Biochemist: The target is the YueH-like protein from Salinicoccus, and the binder is a nanobody, with each chain numbered sequentially from its first residue.

Target sequence: MLQIQTSINDARMPVFIFPHEERNTYIVSIPDMNFSLEYSRALTEADQAEEIVLHLFNVMDEAACEAVARDITRATSTK

Starting nanobody, our first reference: QVQLVESGGGSVQPGGSLRLSCVVSGYTGGLFFKGWFRQVPGKGLEWVSGIFGYNNWKYYADSVKGRFTISQDNAKNTVYLQMNSLKPEDTAMYYCAAAPQPGDSSLGGLYWGKGTQVTVSS

In silico complex, binder last:
């Protein structure tokens, strides 16, 4: 699993990334935002980011969604 | 090798309580993460609660805060989830997961249990 820090509304908060190898997925959790999402690792990096953005819109504005999704996908792509 | 075995699932009525246990075997080092996930039928896995680091830093999903309590007994290599005030929406397969450490040059290993069913219905 990975732990990263991200900035949401000028607050730094932890993001936890849990790989599930048998399902070929990541589970992303942002507990302080009540956010959890499972998405496929088979998606391209761009499609993973889009999936994350689509679900983050429920809890933050578009610019923040894109920045947080980029932080997450960069963390998983450098592995 | 490393095995996580969940127990304590079952059927209860709304407002009831259950205590889940997860016994970790085949691992002699420290575990950085120990936690619980659940899967409602037809949906993806969602994170429920976790203990991070060796110093008991605990997190909960908002949907379970105040109702669920995570704890551990390191002498027994066991992590617990006390579930109180259970609701029908808590019905799911509950999975234990554990990781030795977060990856810095890799994603790191994550071990999964086989799950234990929790059913909350009248």
């Amino acid at each position: 699993m990975l732990q990263i820090q991200t900035s949401i509304n000028d607050a730094r908060m932890p993001v936890f990334i849990f790989p599930h190898e048998e399902r070929n997925t990541y589970i992303v959790s942002i507990p302080d935002m009540n956010f959890s999402l499972e998405y496929s690792r088979a998606l391209t990096e761009a499609d993973q980011a889009e999936e994350i953005v689509l679900h983050l819109f429920n809890v933050m504005d578009e610019a923040a969604c894109e920045a947080v999704a980029r932080d997450i996908t960069r963390a998983t792509s450098t592995k | 090798q490393v095995q996580l075995v969940e127990s304590g699932g079952g059927s209860v009525q709304p407002g009831g309580s259950l205590r889940l246990s997860c016994v970790v075997s085949g691992y002699t080092g420290g575990l950085f993460f120990k936690g619980w996930f659940r899967q409602v039928p037809g949906k993806g896995l969602e994170w429920v609660s976790g203990i991070f680091g060796y110093n008991n830093w605990k997190y909960y999903a908002d949907s379970v805060k105040g109702r669920f309590t995570i704890s551990q007994d390191n002498a027994k290599n066991t992590v617990y989830l006390q579930m109180n005030s259970l609701k029908p929406e808590d019905t799911a397969m509950y999975y234990c997961a554990a990781a030795p450490q977060p990856g810095d040059s890799s994603l790191g290993g994550l071990y999964w249990g086989k799950g234990t069913q929790v059913t909350v219905s009248s």

Structural biologist: Every structure and every binding outcome we discuss is a computer prediction; none has been measured.

Biochemist: Then characterise the predicted binding outcome of Pro102→Val/Gly103→Gln, in CDR3.

Structural biologist: Strongly impaired binding, by the prediction, so the reference stays. In the reference, Pro102 lies lightly against the target's Met1 and Gln3, while Gly103 shares a backbone-to-backbone hydrogen bond with Met1. The variant has no reliably placed complex, so its contacts can't explain the drop. One possibility is that glutamine's polar side chain suits the nonpolar Met1 poorly.

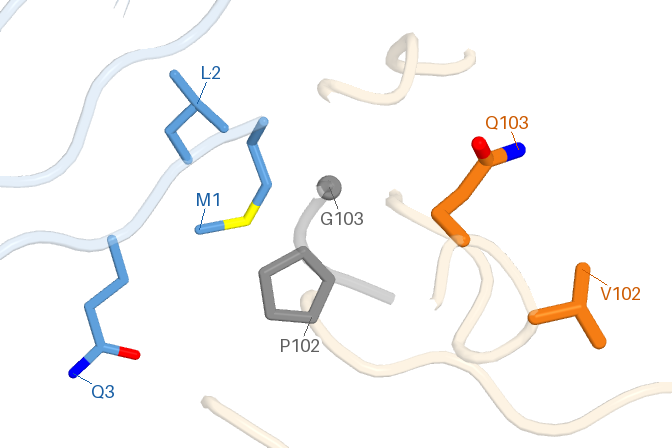
Close-up of Pro102→Val/Gly103→Gln laid onto the earlier design's pose, with old side chains gray, new ones orange, and the target's Met1, Leu2 and Gln3 blue. Each close-up shows one of several predicted models, with close polar atoms joined by dashes; the text follows the consensus of the predictions, so the two can differ.

Biochemist: In the computational model, does Tyr59→Arg/Gly109→Thr tighten or loosen the complex? The first is in CDR2, the second in CDR3.

Structural biologist: It is predicted to loosen it, so the reference is unchanged. Tyr59 rests on the target's Pro31. Arg59 keeps that contact and adds a salt bridge to Asp32, while residue 109 only grazes Met1 before and after. Elsewhere, binder Pro102 gains packing on Gln3, but Phe52 lets go of Phe18. Perhaps the new charge pair doesn't repay the lost aromatic surface.

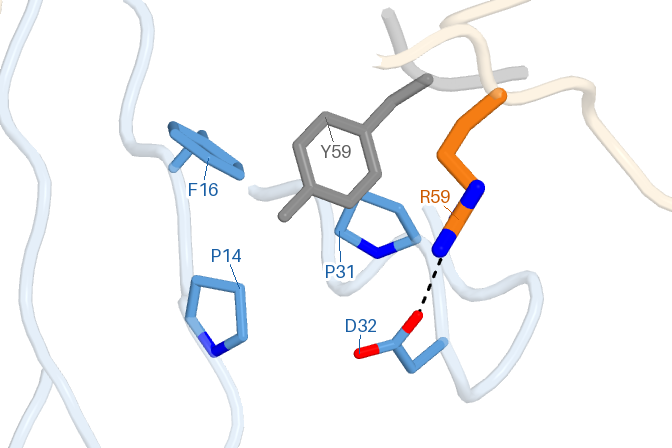
Close-up of Tyr59→Arg with the target's Pro14, Phe16, Pro31 and Asp32.

Biochemist: Would swapping the reference for the Gln101→Arg/Asp104→Leu variant, both in CDR3, improve our hit?

Structural biologist: No, the model expects a large setback, and the reference stays. Gln101 lightly touches Met1 of the target, and Asp104 sits near its Lys79. The variant's pose is too uncertain to read contacts from. Leucine does remove a negative charge near a positive lysine, which may be part of the cost.

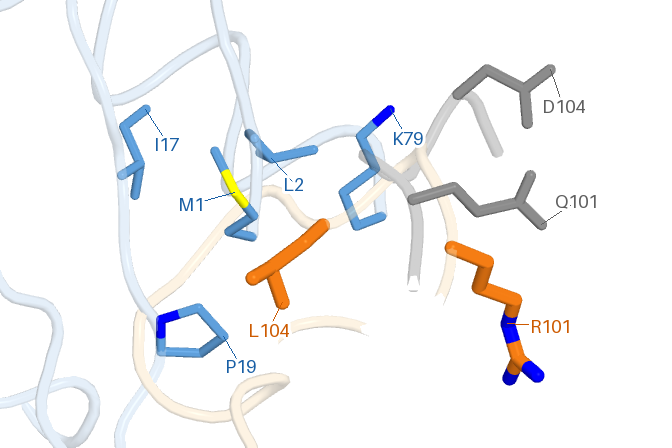
Close-up of Gln101→Arg/Asp104→Leu laid onto the earlier design's pose, with the target's Met1, Leu2, Ile17, Pro19 and Lys79.

Biochemist: Does Ser105→Asp/Ser106→Thr/Leu107→Lys, further along CDR3, make this binder stickier?

Structural biologist: No, it is predicted to be less sticky, and nothing carries forward. Leu107 packs on the target's Leu2, Pro19, Tyr26 and Lys79 and has a backbone-to-backbone hydrogen bond with Met1; Lys107 holds none of this. The two serines make only glancing contacts, and their replacements make no lasting ones. Gly103 also loses its backbone bond to Met1, Leu45 its packing on His20, and Phe52 its packing on Phe18. Lysine probably fits badly here, being charged in a largely nonpolar patch and like-charged with Lys79.

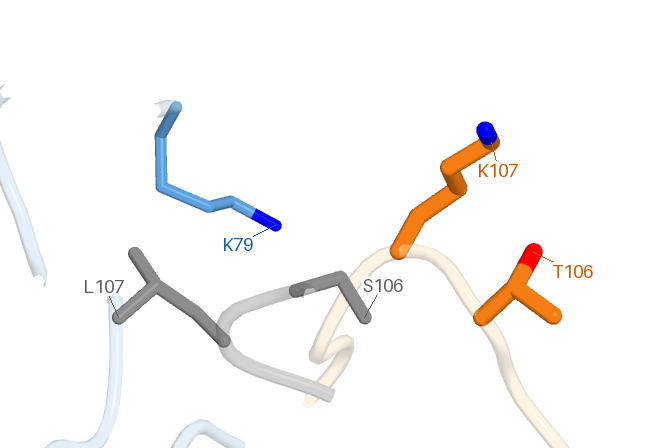
Close-up of Ser106→Thr/Leu107→Lys, with the old binder laid onto the new pose and the target's Lys79 drawn.

Biochemist: I'm deciding whether to order the Gly103→Trp/Ser106→Leu variant. Does it bind better or worse than the reference?

Structural biologist: Better, according to the prediction, and it becomes the new reference. Gly103 offers the target a backbone hydrogen bond to Met1; Trp103 instead packs on Met1 and Leu2. Leu106 finds no stable partner, and neighbouring Leu107 gives up Leu2, Pro19 and Tyr26. The likeliest gain is tryptophan's broad nonpolar surface, though the two substitutions aren't separated.

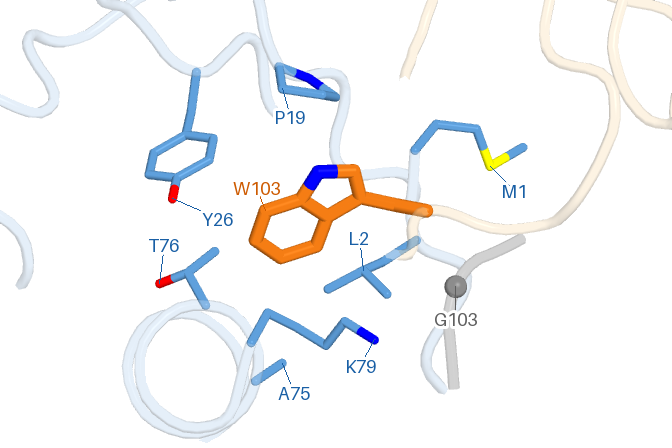
Close-up of Gly103→Trp with the target's Met1, Leu2, Pro19, Tyr26, Ala75, Thr76 and Lys79.

Biochemist: On that new reference, characterise the predicted outcome of Trp103→Tyr/Asp104→Leu.

Structural biologist: Impaired binding in the model, so Trp103 and Asp104 stay. Trp103's packing on Met1 and Leu2 disappears, and neither Tyr103 nor Leu104 settles against the target. Binder Gln39, in the framework, gains a hydrogen bond to the target's Arg23. That polar contact presumably can't replace the lost nonpolar one, but which substitution does the damage is unresolved.

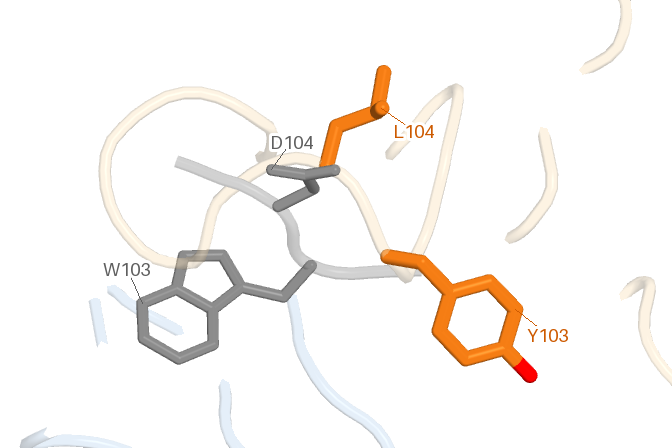
Close-up of Trp103→Tyr/Asp104→Leu, with the old binder laid onto the new pose and no target residue close enough to be drawn.

Biochemist: Does the model say Tyr59→Arg/Ser105→Ile tightens or loosens the complex?

Structural biologist: It loosens it greatly, by prediction, and the reference holds. Tyr59 now packs on the target's Phe16 as well as Pro31, while Ser105 has no stable contact to lose. The variant gives no dependable pose. Trading an aromatic ring for a charge beside Phe16 and Pro31 is a plausible cause, but Ile105 could contribute.

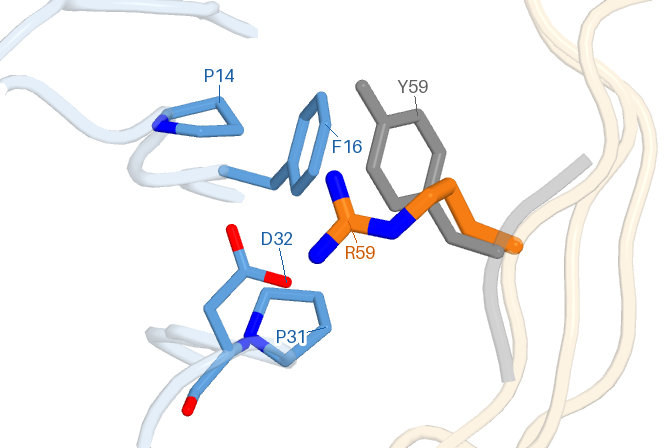
Close-up of Tyr59→Arg laid onto the earlier design's pose, with the target's Pro14, Phe16, Pro31 and Asp32.

Biochemist: Would the Phe33→Ile/Tyr59→Phe variant improve our hit? That pairs CDR1 with CDR2.

Structural biologist: No, it is a large predicted setback, and neither substitution is kept. Phe33 packs on the target's Met1 and Phe18, and Tyr59 on Phe16 and Pro31. Again the new complex isn't placed reliably. Phe59 keeps its ring and loses only a hydroxyl, whereas Ile33 loses aromaticity, so position 33 is the more natural suspect, no more than that.

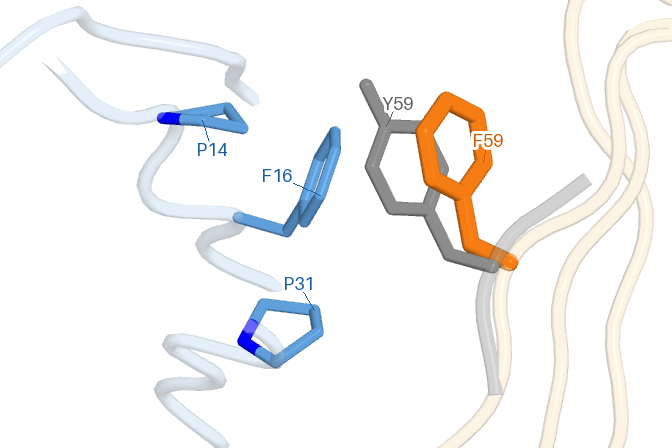
Close-up of Tyr59→Phe laid onto the earlier design's pose, with the target's Pro14, Phe16 and Pro31.

Biochemist: Does Phe52→Ser/Ala99→Ser, in CDR2 and CDR3, make the binder stickier?

Structural biologist: Yes, much stickier by prediction, and both substitutions enter the reference. Phe52 packs on the target's Met1, Phe16 and Phe18, yet Ser52 touches nothing consistently. Ser99 packs on Met1, where Ala99 only brushes it. Meanwhile Trp47 gains Phe16, Trp103 gains Phe18, and Asp104 gains a backbone-to-backbone hydrogen bond with Met1. Trp47 pays with Ser29, Pro31 and its backbone bond to Ser36. Removing bulky Phe52 may let the tryptophans use the target's phenylalanines, but the pair can't be credited separately.

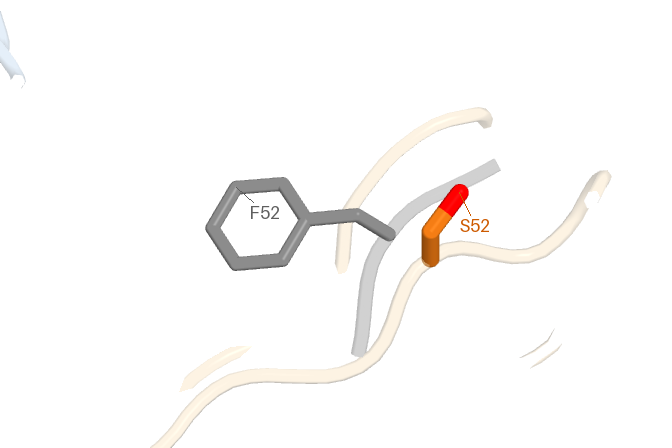
Close-up of Phe52→Ser, with the old binder laid onto the new pose and no target residue close enough to be drawn.

Biochemist: I'm deciding whether to order Ser105→Ala/Leu110→Ile, both in CDR3. Better or worse than the reference?

Structural biologist: Neither; predicted binding is about the same, so the reference keeps Ser105 and Leu110. Residue 105 now has a backbone-to-backbone hydrogen bond with the target's Met1, and alanine retains it, as expected when the side chain isn't involved. Ile110 still packs on Pro19 but loses Phe18, and Leu106 leaves Met1.

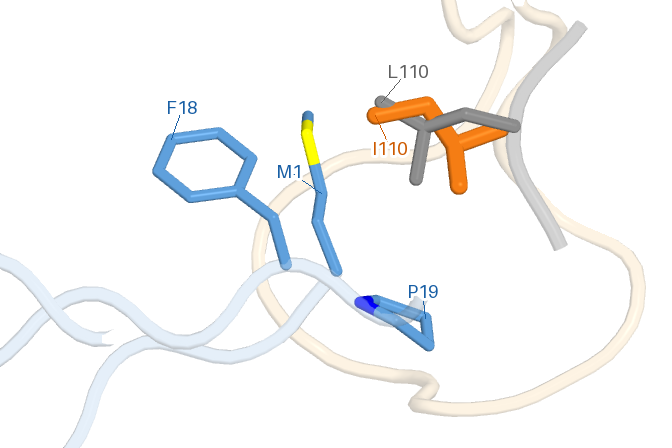
Close-up of Leu110→Ile with the target's Met1, Phe18 and Pro19.

Biochemist: Characterise the predicted outcome of Gln101→His/Ser105→Ala.

Structural biologist: Impaired binding, the model suggests, and the reference stands. His101 grazes Met1 much as Gln101 does, and Ala105 keeps its backbone bond there. Around them, Trp47 gains Ser29 and Pro31, and Tyr59 trades Pro31 for Phe16. Phe32 loses its packing on Met1, and Asp104 its backbone bond to the same residue. Weaker hold on Met1 may explain the drop. Ser105→Ala was near neutral in other company, so His101 draws suspicion, not proof.

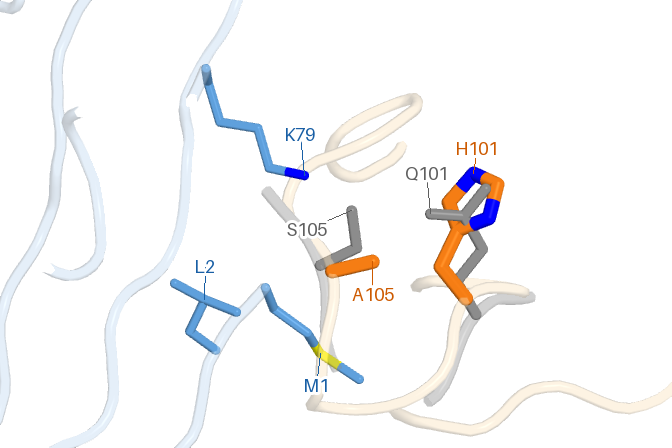
Close-up of Gln101→His/Ser105→Ala with the target's Met1, Leu2 and Lys79.

Biochemist: In the model, does Trp57→Val/Gly109→Arg/Leu110→Ile, one in CDR2 and two in CDR3, tighten or loosen the complex?

Structural biologist: It tightens it, by prediction, and all three substitutions join the reference. Trp57 packs on the target's Phe16, and Val57 doesn't. Gly109 lightly touches Pro19 and Glu21, while Arg109 has no lasting contact. Ile110 keeps Leu110's packing on Phe18 and Pro19. Trp47 regains Ser29, and Tyr59 moves from Pro31 to Phe16. Arginine's positive charge near Glu21 might help, but the contacts don't really account for the gain.

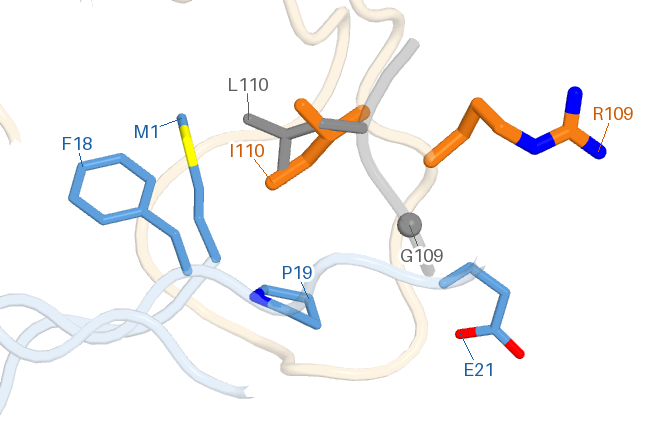
Close-up of Gly109→Arg/Leu110→Ile with the target's Met1, Phe18, Pro19 and Glu21.

Biochemist: Would swapping the reference for the Trp103→Leu/Ile110→Met variant improve our hit?

Structural biologist: No, it's a predicted setback, so Trp103 and Ile110 remain. Trp103 now spans the target's Met1, Leu2, Gln3, Phe16 and Phe18. Leu103 packs on Met1 alone, though it adds a backbone-to-backbone hydrogen bond with Gln3. Met110 keeps Phe18 and Pro19, while Phe32 loses Met1. Leucine is probably too small, and lacks the ring, to cover the same surface.

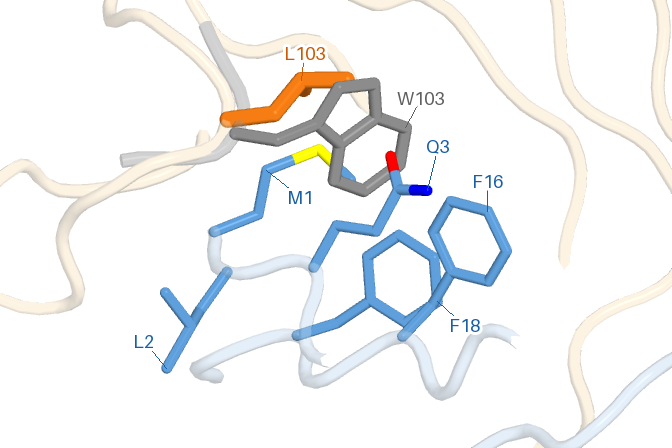
Close-up of Trp103→Leu with the target's Met1, Leu2, Gln3, Phe16 and Phe18.

Biochemist: Does Trp103→Phe/Ile110→Phe make the binder stickier?

Structural biologist: No, about equally sticky in the prediction, so the reference isn't replaced. Phe103 preserves every packing partner of Trp103, and Phe110 keeps Phe18 and Pro19 while adding Met1. An aromatic, nonpolar side chain seems to be what position 103 needs, rather than tryptophan specifically.

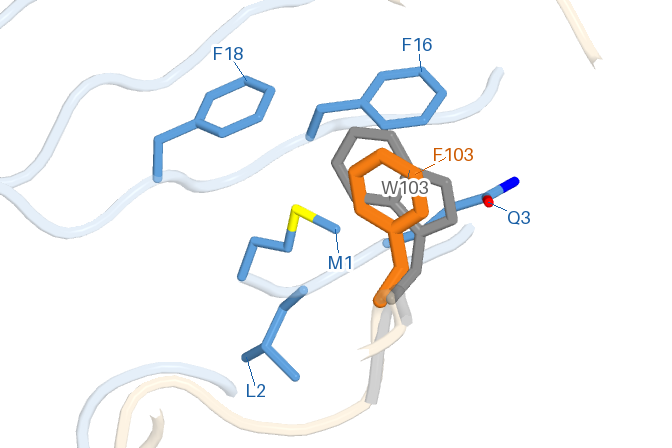
Close-up of Trp103→Phe with the target's Met1, Leu2, Gln3, Phe16 and Phe18.

Biochemist: I'm deciding whether to order Leu107→Trp/Ile110→Tyr. Does it bind better or worse?

Structural biologist: Much worse, the model predicts, and the reference stays. Locally it looks richer: Trp107's side chain hydrogen-bonds to the backbone of the target's Lys79 and packs there, where Leu107 has only a light touch. Tyr110's side chain hydrogen-bonds to Met1's backbone and packs on Met1, Phe18 and Pro19. Glu46 also gains Ser36. But Phe32 and Ser99 lose Met1, and Trp103 loses Leu2. The added bulk may disturb these neighbours.

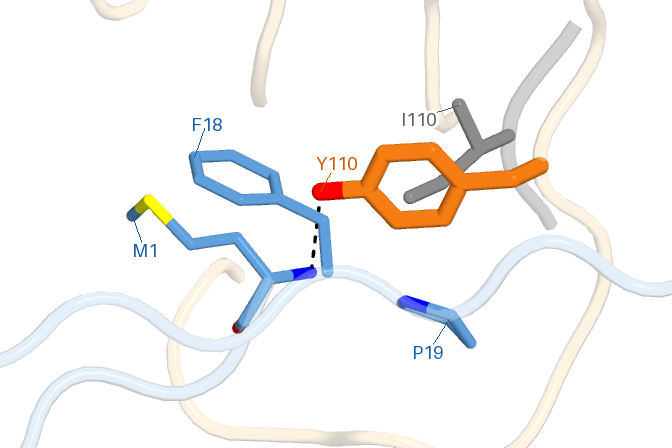
Close-up of Ile110→Tyr with the target's Met1, Phe18 and Pro19.

Biochemist: Characterise the predicted outcome of Ser99→Lys/Trp103→Ser.

Structural biologist: Severely impaired binding, by prediction, so neither is adopted. The whole pose shifts. Lys99 and Ser103 merely skim Met1, and Trp103's broad packing is gone. Trp47 loses Phe16, and residues 104 and 105 lose their backbone bonds to Met1. Swapping a large aromatic for a small polar side chain is a likely contributor, alongside lysine's charge.

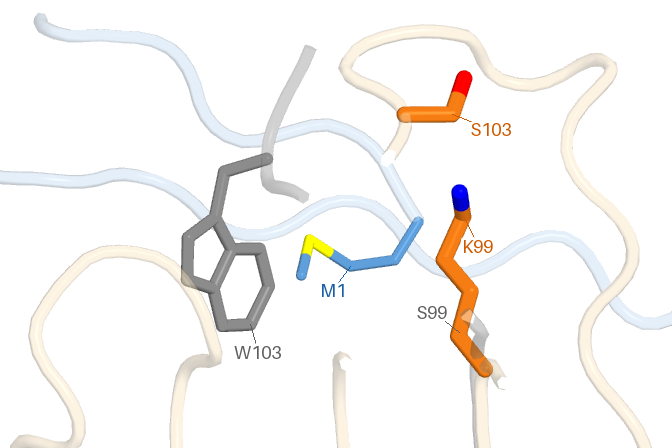
Close-up of Ser99→Lys/Trp103→Ser, with the old binder laid onto the new pose and the target's Met1 drawn.

Biochemist: Which design does that leave on top?

Structural biologist: The reference carrying Phe52→Ser, Trp57→Val, Ala99→Ser, Gly103→Trp, Ser106→Leu, Gly109→Arg and Leu110→Ile. It is predicted to bind far better than the starting design.

Best design: QVQLVESGGGSVQPGGSLRLSCVVSGYTGGLFFKGWFRQVPGKGLEWVSGISGYNNVKYYADSVKGRFTISQDNAKNTVYLQMNSLKPEDTAMYYCAASPQPWDSLLGRIYWGKGTQVTVSS

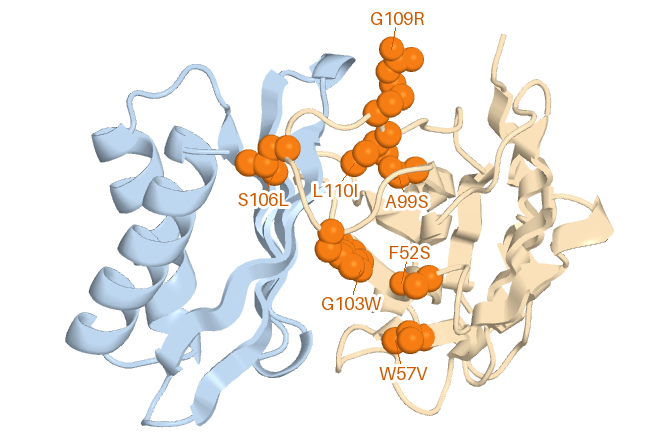
The whole final complex, with the target pale blue, the binder pale orange, and the side chains that differ from the start as orange spheres.

Biochemist: So what does this target want from a binder?

Structural biologist: The predictions favor a nonpolar, largely aromatic surface over the target's Met1, Phe16, Phe18 and Pro19. Position 103 is the clearest case: tryptophan or phenylalanine does well, while glutamine, tyrosine, leucine and serine all sit in weaker variants, each with a partner substitution. Phe32 and Phe33 support the same patch, and Tyr59 is best left alone, since arginine there comes out worse in both pairings.

Position 106 favors leucine, which in the final model packs on Leu2, Ile17, Pro19, Tyr26, Thr76 and Lys79. Position 110 accepts leucine, isoleucine or probably phenylalanine; tyrosine appears only in a much weaker variant. At 107, keep leucine over lysine or tryptophan. At 99, small serine looks safer than lysine.

Backbone bonds matter too. Residues 104 and 105 pair with Met1, Leu45 with Glu38, Trp47 with Ser36, and Ser63 with Asn34. Keep Asp104, because leucine there accompanies a loss each time, whereas Ser105 seems to tolerate alanine.

Avoid putting charge or small polar groups where the aromatic packing belongs, and don't judge a substitution by its new contacts alone. Bulk isn't always welcome either: the best design gives up Phe52 and Trp57, though both changes arrived with others, so their separate value remains open.